# Side-chain recognition between a minibinder and the phosphatase NudJ

The starting design was a helical minibinder of 72 residues, with no reliably predicted position on its target, the phosphatase NudJ from Gammaproteobacteria. All structures and effects described here were computed rather than measured.

Target sequence: MRWYPHQTVAVVIEKPGATDHPQFLIVEEISGGQVVFNQPAGHLEANESLMQAAVREALEETAWHVELTGFVGVYQSKSTDSGECYIRNCFAARAVREDAGRKLDTDIIRTHWLSLPQLQVRQAQLRSPAVIAVIEDYLNGQVYPLSLVRNLGQA

Starting design: NSDEADDRADQERIMELASKAKTLKQFLSLLASLLDLADEIFERNGGKEGMITQETIQALIKAFMDSQRRQQ

Predicted complex (target, then binder):
Amino acid sequence: MRWYPHQTVAVVIEKPGATDHPQFLIVEEISGGQVVFNQPAGHLEANESLMQAAVREALEETAWHVELTGFVGVYQSKSTDSGECYIRNCFAARAVREDAGRKLDTDIIRTHWLSLPQLQVRQAQLRSPAVIAVIEDYLNGQVYPLSLVRNLGQA
Amino acid sequence: NSDEADDRADQERIMELASKAKTLKQFLSLLASLLDLADEIFERNGGKEGMITQETIQALIKAFMDSQRRQQ
């Protein structure tokens, strides 16, 4: 039997409007029986592209319609709970409009707008090391054109 | 107001999840989330008491402990 990693997407979404310092849309969720903090994220599903998955997960987990603005990178990690390999395809996005009445997934507790220092204080509660790593890379200017991520199929 | 309605909805959701917690670890994690929300509401209200009280927390703890006793 062939081994397969978890293929996932995640979205770095900076708070719109004027602020003193960057804040990011973070999901407080139940994972492995514990409350953790994460970017909006989830598995790639059948018959969708990576970019479609990123937009879908942002909407499902935060009620935000987003517009992707770039690709931050691919982050590989191993879950501390299961030991399973996760491949996290991270996009950057702009928050466009919130569906304020939208019901969130059952494992989602609520969302937050948090800065990098606020995430660093919560390091023990983060879903994985990728949560901070992605934001650090984003803030250091690591954003590639979306054309880096090519969909060559009809998915 | 919409802020108060949002806070109430968040509180109710966390309390509902906590009431259904199956393990002490899960319950304590959810209780921590509720306390974080209480701190946020307290800060927004200028240091005045919010919607979440010590009596509410004690009731949740009692309900969880009672539910664990019935499951055993």
């Amino acid at each position: 039997m062939r081994w397969y990693p978890h293929q996932t997407v995640a979205v770095v979404i900076e708070k719109p409007g004027a602020t003193d310092h960057p804040q990011f849309l973070i999901v407080e969720e139940i994972s492995g029986g514990q409350v953790v903090f994460n970017q909006p994220a989830g598995h790639l599903e059948a018959n969708e592209s990576l970019m479609q998955a990123a937009v879908r997960e942002a909407l499902e987990e935060t009620a935000w319609h987003v517009e992707l603005t770039g690709f931050v990178g691919v982050y590989q990690s191993k879950s501390t709970d299961s030991g399973e390999c996760y491949i996290r395809n991270c996009f950057a996005a702009r928050a466009v409009r919130e569906d304020a009445g939208r019901k969130l997934d059952t494992d989602i507790i609520r969302t937050h707008w948090l800065s990098l220092p606020q995430l660093q204080v919560r390091q023990a509660q983060l879903r994985s090391p990728a949560v901070i790593a992605v934001i650090e890379d984003y803030l250091n200017g690591q954003v590639y054109p979306l054309s880096l991520v090519r969909n060559l199929g009809q998915a | 107001n919409s802020d108060e309605a949002d806070d109430r909805a968040d509180q109710e959701r966390i309390m509902e999840l906590a009431s259904k917690a199956k393990t002490l670890k899960q319950f304590l994690s959810l209780l921590a989330s509720l306390l974080d929300l209480a701190d946020e509401i307290f800060e927004r209200n200028g240091g005045k008491e919010g919607m979440i009280t010590q009596e509410t927390i004690q009731a949740l703890i009692k309900a969880f402990m009672d539910s664990q006793r019935r499951q055993q």

Each variant was compared with the baseline, the best design up to that point. All replacements were in the binder.

## 1. Variant K25S

K25, in the binder's second helix, had no dependable contacts. With K25S, predicted binding came out weaker than for the starting design. The variant's placement was also uncertain, so no contact explained the loss.

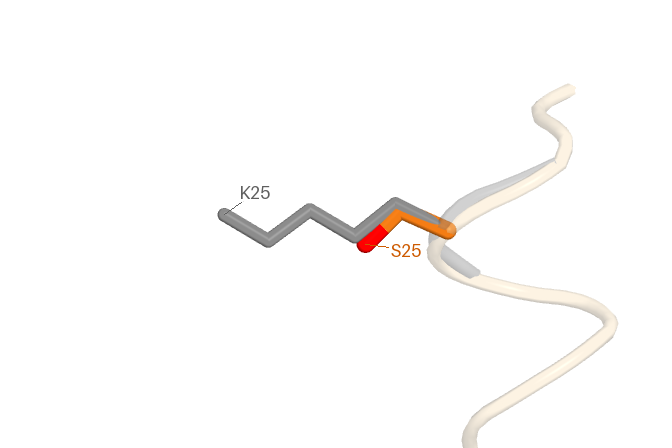
K25S is shown with the old binder laid onto the new pose, the old side chain gray and the new orange; target residues, blue elsewhere, are too distant to draw. The close-ups each come from a single predicted structure, whose polar contacts are dashed; a bond that most other predictions lack is treated as absent in the text.

## 2. Variant K25I

The same lysine was replaced by a branched hydrocarbon side chain. After K25I, the binder was predicted to hold the target more loosely than the baseline did. No clear pose emerged. Since serine and isoleucine both fell short, the lysine's charge or length may have mattered.

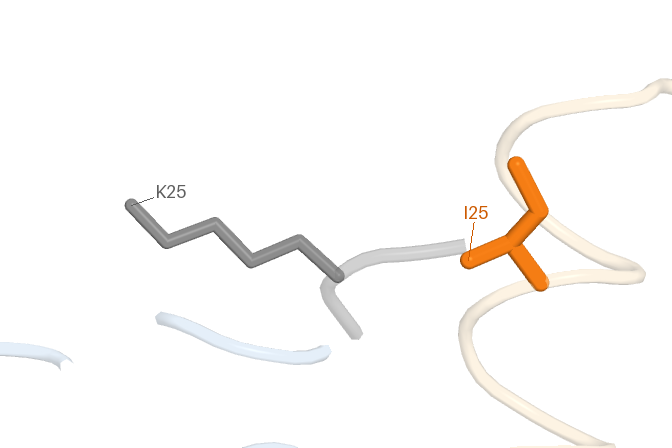
K25I is shown with the old binder laid onto the new pose and no target residue nearby.

## 3. Variant R13V

R13, in the binder's first helix, had no identifiable partner. Variant R13V gave a predicted loss of affinity. The binder remained without a settled position, leaving the cause unknown.

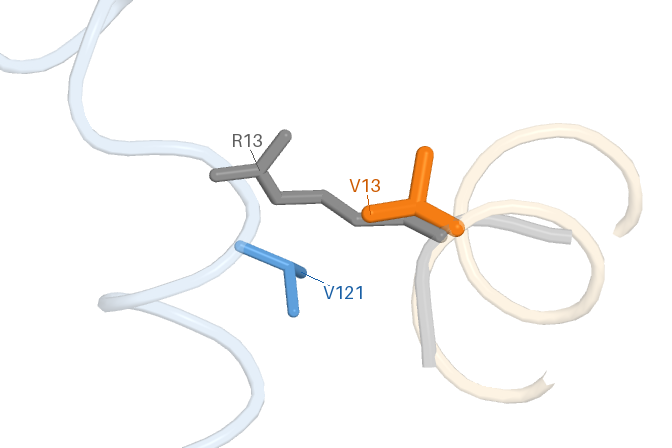
R13V is shown near target V121, with the old binder laid onto the new pose.

## 4. Variant L30F

L30, in the binder's second helix, likewise had no assignable contacts. With L30F, modelled binding was weaker than for the baseline. The larger, aromatic side chain brought no defined interface to interpret.

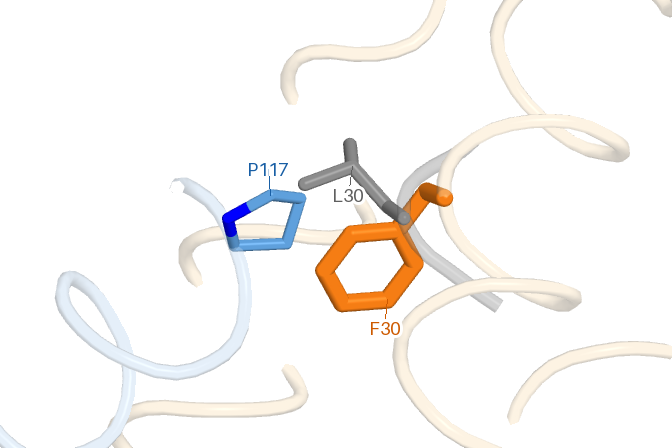
L30F is shown near target P117, with the old binder laid onto the new pose.

## 5. Variant Q26I

Q26 was a polar residue of the binder's second helix, with no known partner. After Q26I, the binder's expected hold was looser than the baseline's. Its placement was again too uncertain to suggest why, and the starting design remained the baseline.

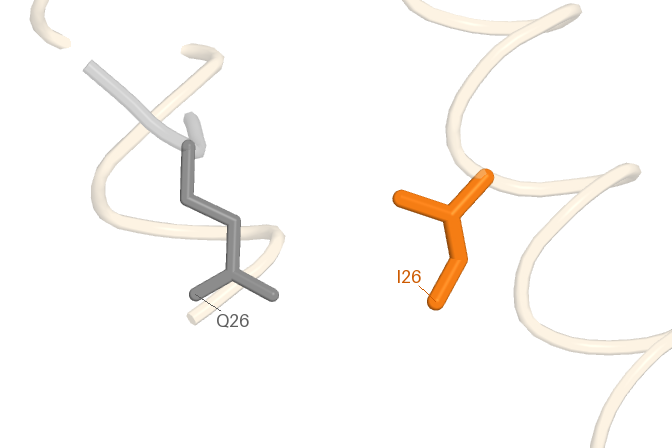
Q26I is shown with the old binder laid onto the new pose and no target residue in range.

## 6. Variant D6K with R13K

Neither D6 nor R13, both in the binder's first helix, had established contacts. Together, D6K and R13K gave a large predicted gain in affinity, and both entered the baseline.

The binder now took a defined pose. Its K13 formed hydrogen bonds to the backbone of target D105 and I108 and rested against T106 in the same loop, while its K6 had no consistent partner. Lysine's compact ammonium group may have fitted the loop's carbonyl oxygens better than arginine's broad guanidinium, although the two replacements were not tested separately.

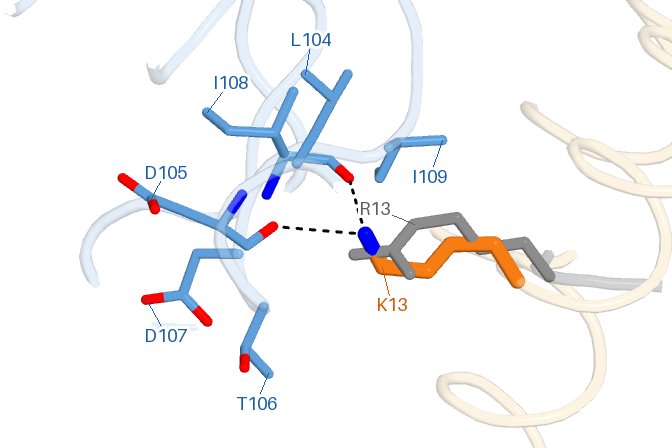
R13K is shown beside target residues L104 through I109.

## 7. Variant S33D

S33, in the binder's second helix, made a hydrogen bond to target E28. With S33D, predicted binding came out far weaker than for the baseline. The defined pose disappeared, probably because a hydroxyl donor had given way to a carboxylate that repelled the glutamate.

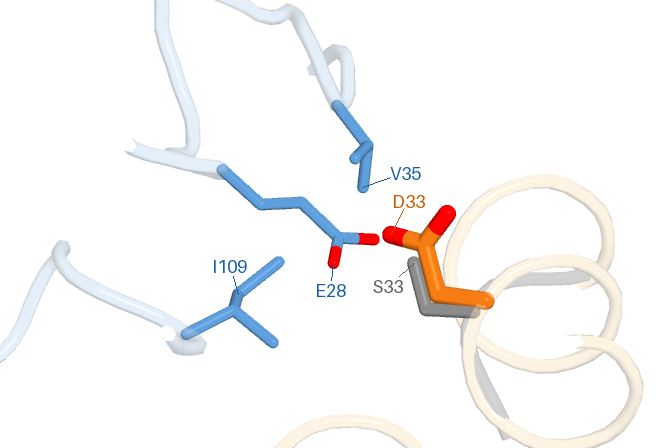
S33D is shown on the earlier design's pose, with target E28, V35 and I109.

## 8. Variant K13I

Binder K13 bonded to the backbone of target D105 and I108 and touched T106. After K13I, the binder was predicted to hold on far more loosely than the baseline did. It could no longer be placed reliably. Isoleucine's side chain cannot donate hydrogen bonds, which presumably left the loop's carbonyls unpartnered.

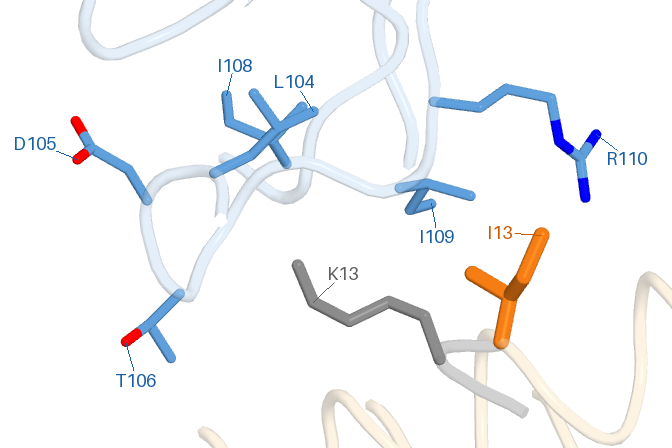
K13I is shown with target residues including D105, T106 and I108.

## 9. Variant K13M

The same loop-binding lysine was exchanged for methionine, similarly long and flexible but uncharged. Variant K13M gave a large predicted loss of affinity. The pose again became uncertain, suggesting that reach and packing could not substitute for the ammonium group.

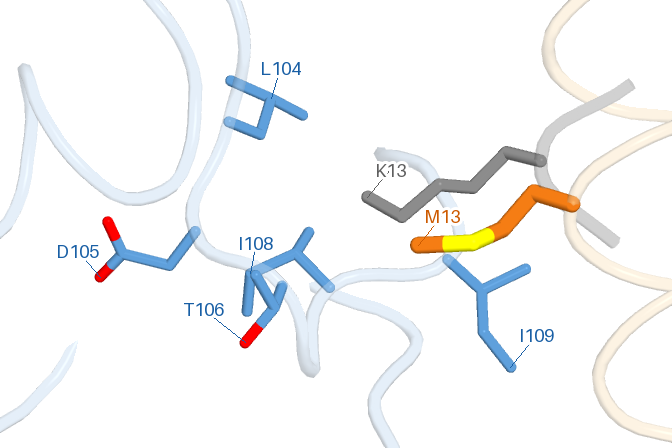
K13M is shown with target L104, D105, T106, I108 and I109.

## 10. Variant L37V with E40D

In the binder's second helix, L37 lay against target R110 and E40 formed a salt bridge with it. With L37V and E40D, computed binding was weaker than for the baseline.

Both shorter side chains kept those interactions. Elsewhere, binder D10 gained a salt bridge to target R110, and binder L30 met target I109. However, binder L17 left target I30, and binder S29 lost its hydrogen bond to the backbone of target V35. The binder may have shifted toward the arginine at the expense of these contacts; neither replacement could be blamed alone.

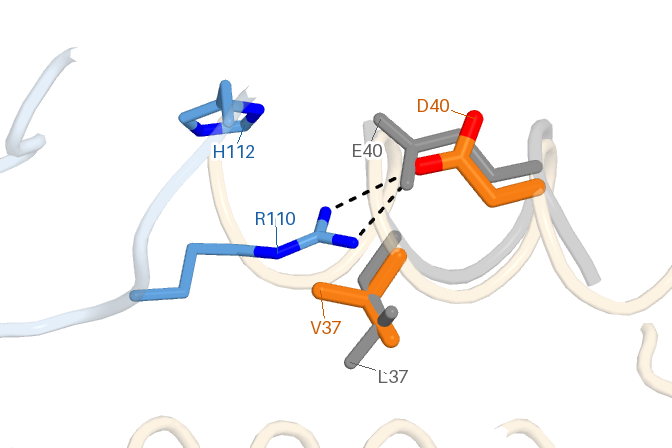
L37V and E40D are shown with target R110 and H112.

## 11. Variant A5E

A5, in the binder's first helix, made no lasting contact with the target. After A5E, the binder was expected to hold on about as tightly as the baseline did. The glutamate found no regular partner either and probably faced solvent. It was not retained.

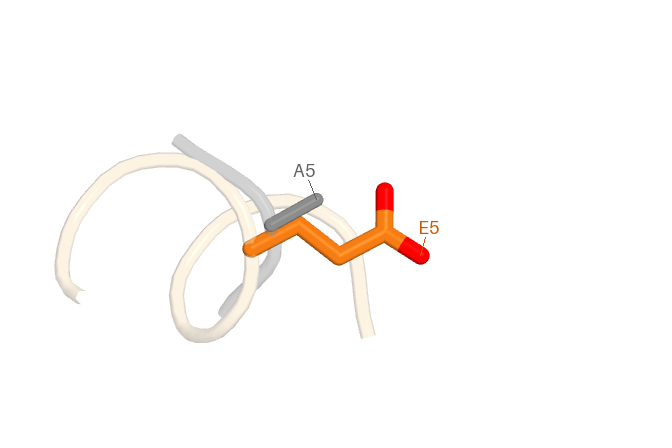
A5E is shown with no target residue close enough to draw.

## 12. Variant D10A

D10, in the binder's first helix, pressed against target R110 without forming a salt bridge in the baseline. Variant D10A gave a large predicted gain in affinity and became the baseline.

Alanine still touched the arginine, while binder K13 added a hydrogen bond to the backbone of target T106 and a contact with I109. The aspartate may have been costly to strip of water, and the smaller methyl group may have let the helix settle closer.

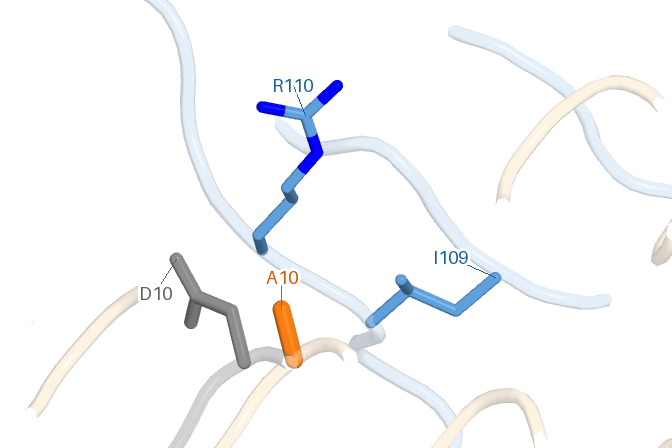
D10A is shown with target I109 and R110.

## 13. Variant L30A

Binder L30 rested on target I30 and V35, both strand residues. With L30A, predicted binding came out stronger than for the baseline, and the replacement was carried forward.

Alanine only grazed target V35, and binder K13 lost its backbone bond to target T106. In exchange, binder A10 reached target I109 and binder L17 reached target G33. Although chemically suited to this hydrophobic patch, leucine may have been bulky enough to hold neighboring surfaces apart.

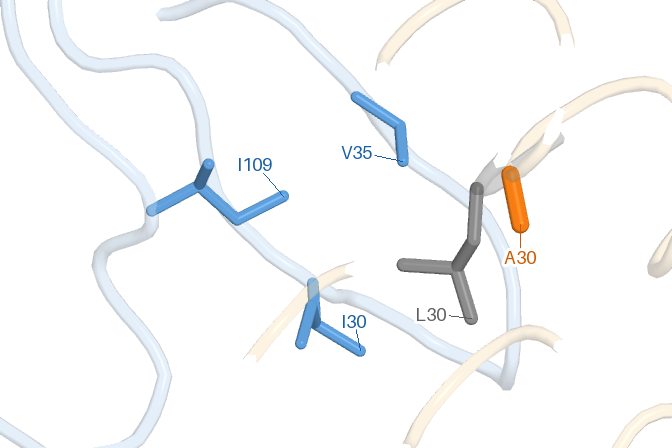
L30A is shown with target I30, V35 and I109.

## 14. Variant L17I with L37F

L17, in the binder's first helix, touched target I30 and G33, while binder L37 lay against target R110. After L17I and L37F, the modelled hold was looser than the baseline's.

The isoleucine touched target I30 and V35, and the phenylalanine stayed on R110. Binder Q26 gained a hydrogen bond to the backbone of target G32 and a contact with Q34, while binder K13 traded its backbone bond to target D105 for one to T106. Binder A10 left target R110, and binder K6 lost a salt bridge to target E98 that the baseline had by then acquired. The altered shapes may have displaced the first helix, though their separate effects were unresolved.

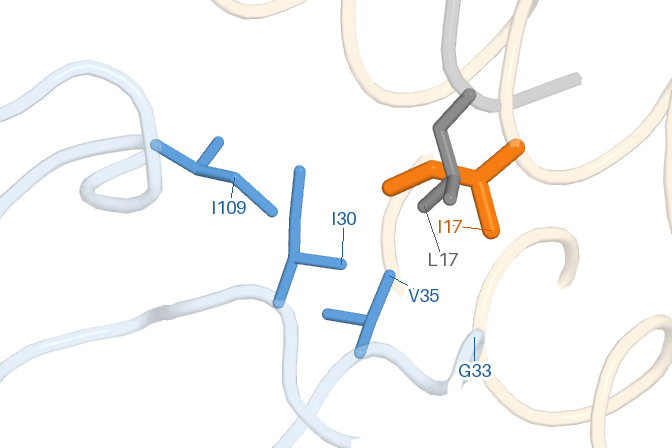
L17I is shown with target I30, G33, V35 and I109.

## 15. Variant K13V

Binder K13 now bonded to the backbone of target D105 and I108 and lay against T106 and I109. Variant K13V gave a large predicted loss of affinity. No dependable pose remained. As with isoleucine and methionine, the missing charged donor was the likely cause, even in this improved baseline.

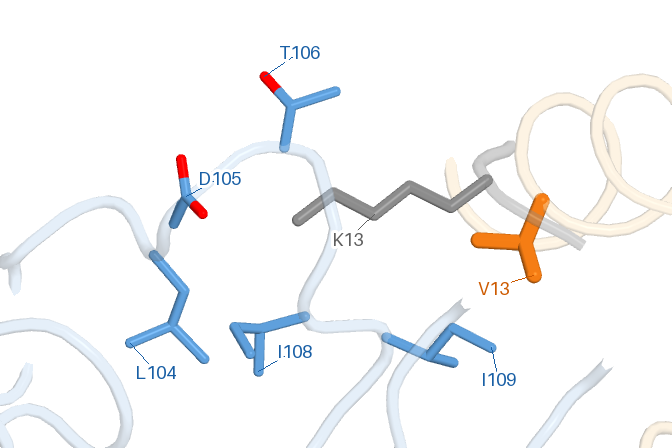
K13V is shown on the earlier design's pose, with target L104, D105, T106, I108 and I109.

## 16. Variant D36E

D36, in the binder's second helix, only brushed target R110. With D36E, predicted binding came out about equal to the baseline, which was kept. The longer glutamate formed a salt bridge with target R122, but the costs of desolvating and ordering the pair may have cancelled its benefit.

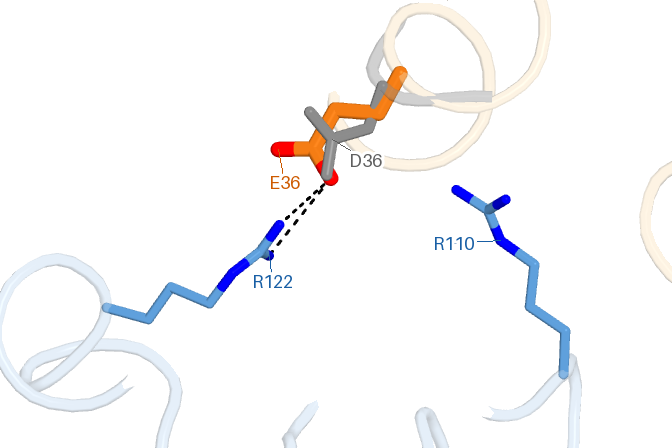
D36E is shown with target R110 and R122.

## The resulting design and the preferences of NudJ

The best design was variant 13, carrying D6K, D10A, R13K and L30A. It had a confidently modelled interface and far stronger predicted binding than the starting design.

Final design: NSDEAKDRAAQEKIMELASKAKTLKQFLSALASLLDLADEIFERNGGKEGMITQETIQALIKAFMDSQRRQQ

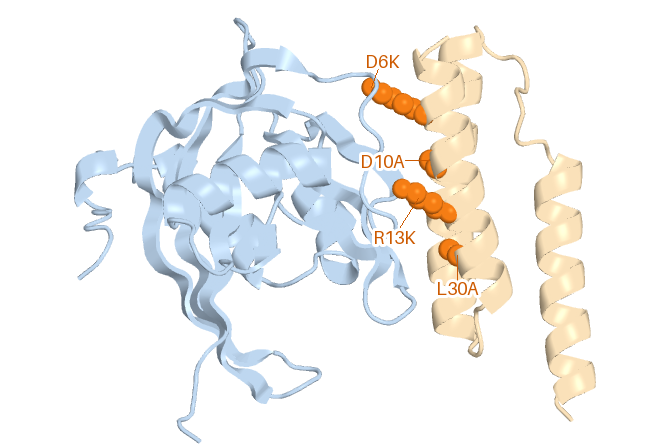
The whole complex is shown with the target pale blue, the binder pale orange and side chains differing from the start as orange spheres.

The predictions favored a lysine at binder position 13, donating hydrogen bonds to the backbone of target D105 and I108, and a small neutral donor, serine, at position 33 opposite target E28. They also favored alanine at positions 10 and 30, where less bulk apparently allowed a closer fit.

Around these positions, binder I14 and L17 supplied hydrophobic contacts to target I109 and I30, respectively. Binder K25, Q26 and S29 lined target G33 through V35, with the serine bonding to the backbone. Binder L37 and E40 engaged target R110 through packing and charge, and binder K6 paired with target E98.

The predictions disfavored hydrophobic replacements at position 13, aspartate at position 10 or 33, shortening positions 37 and 40 together, and combining isoleucine at 17 with phenylalanine at 37. Glutamate at the peripheral positions 5 and 36 brought no predicted advantage, even where it formed a salt bridge.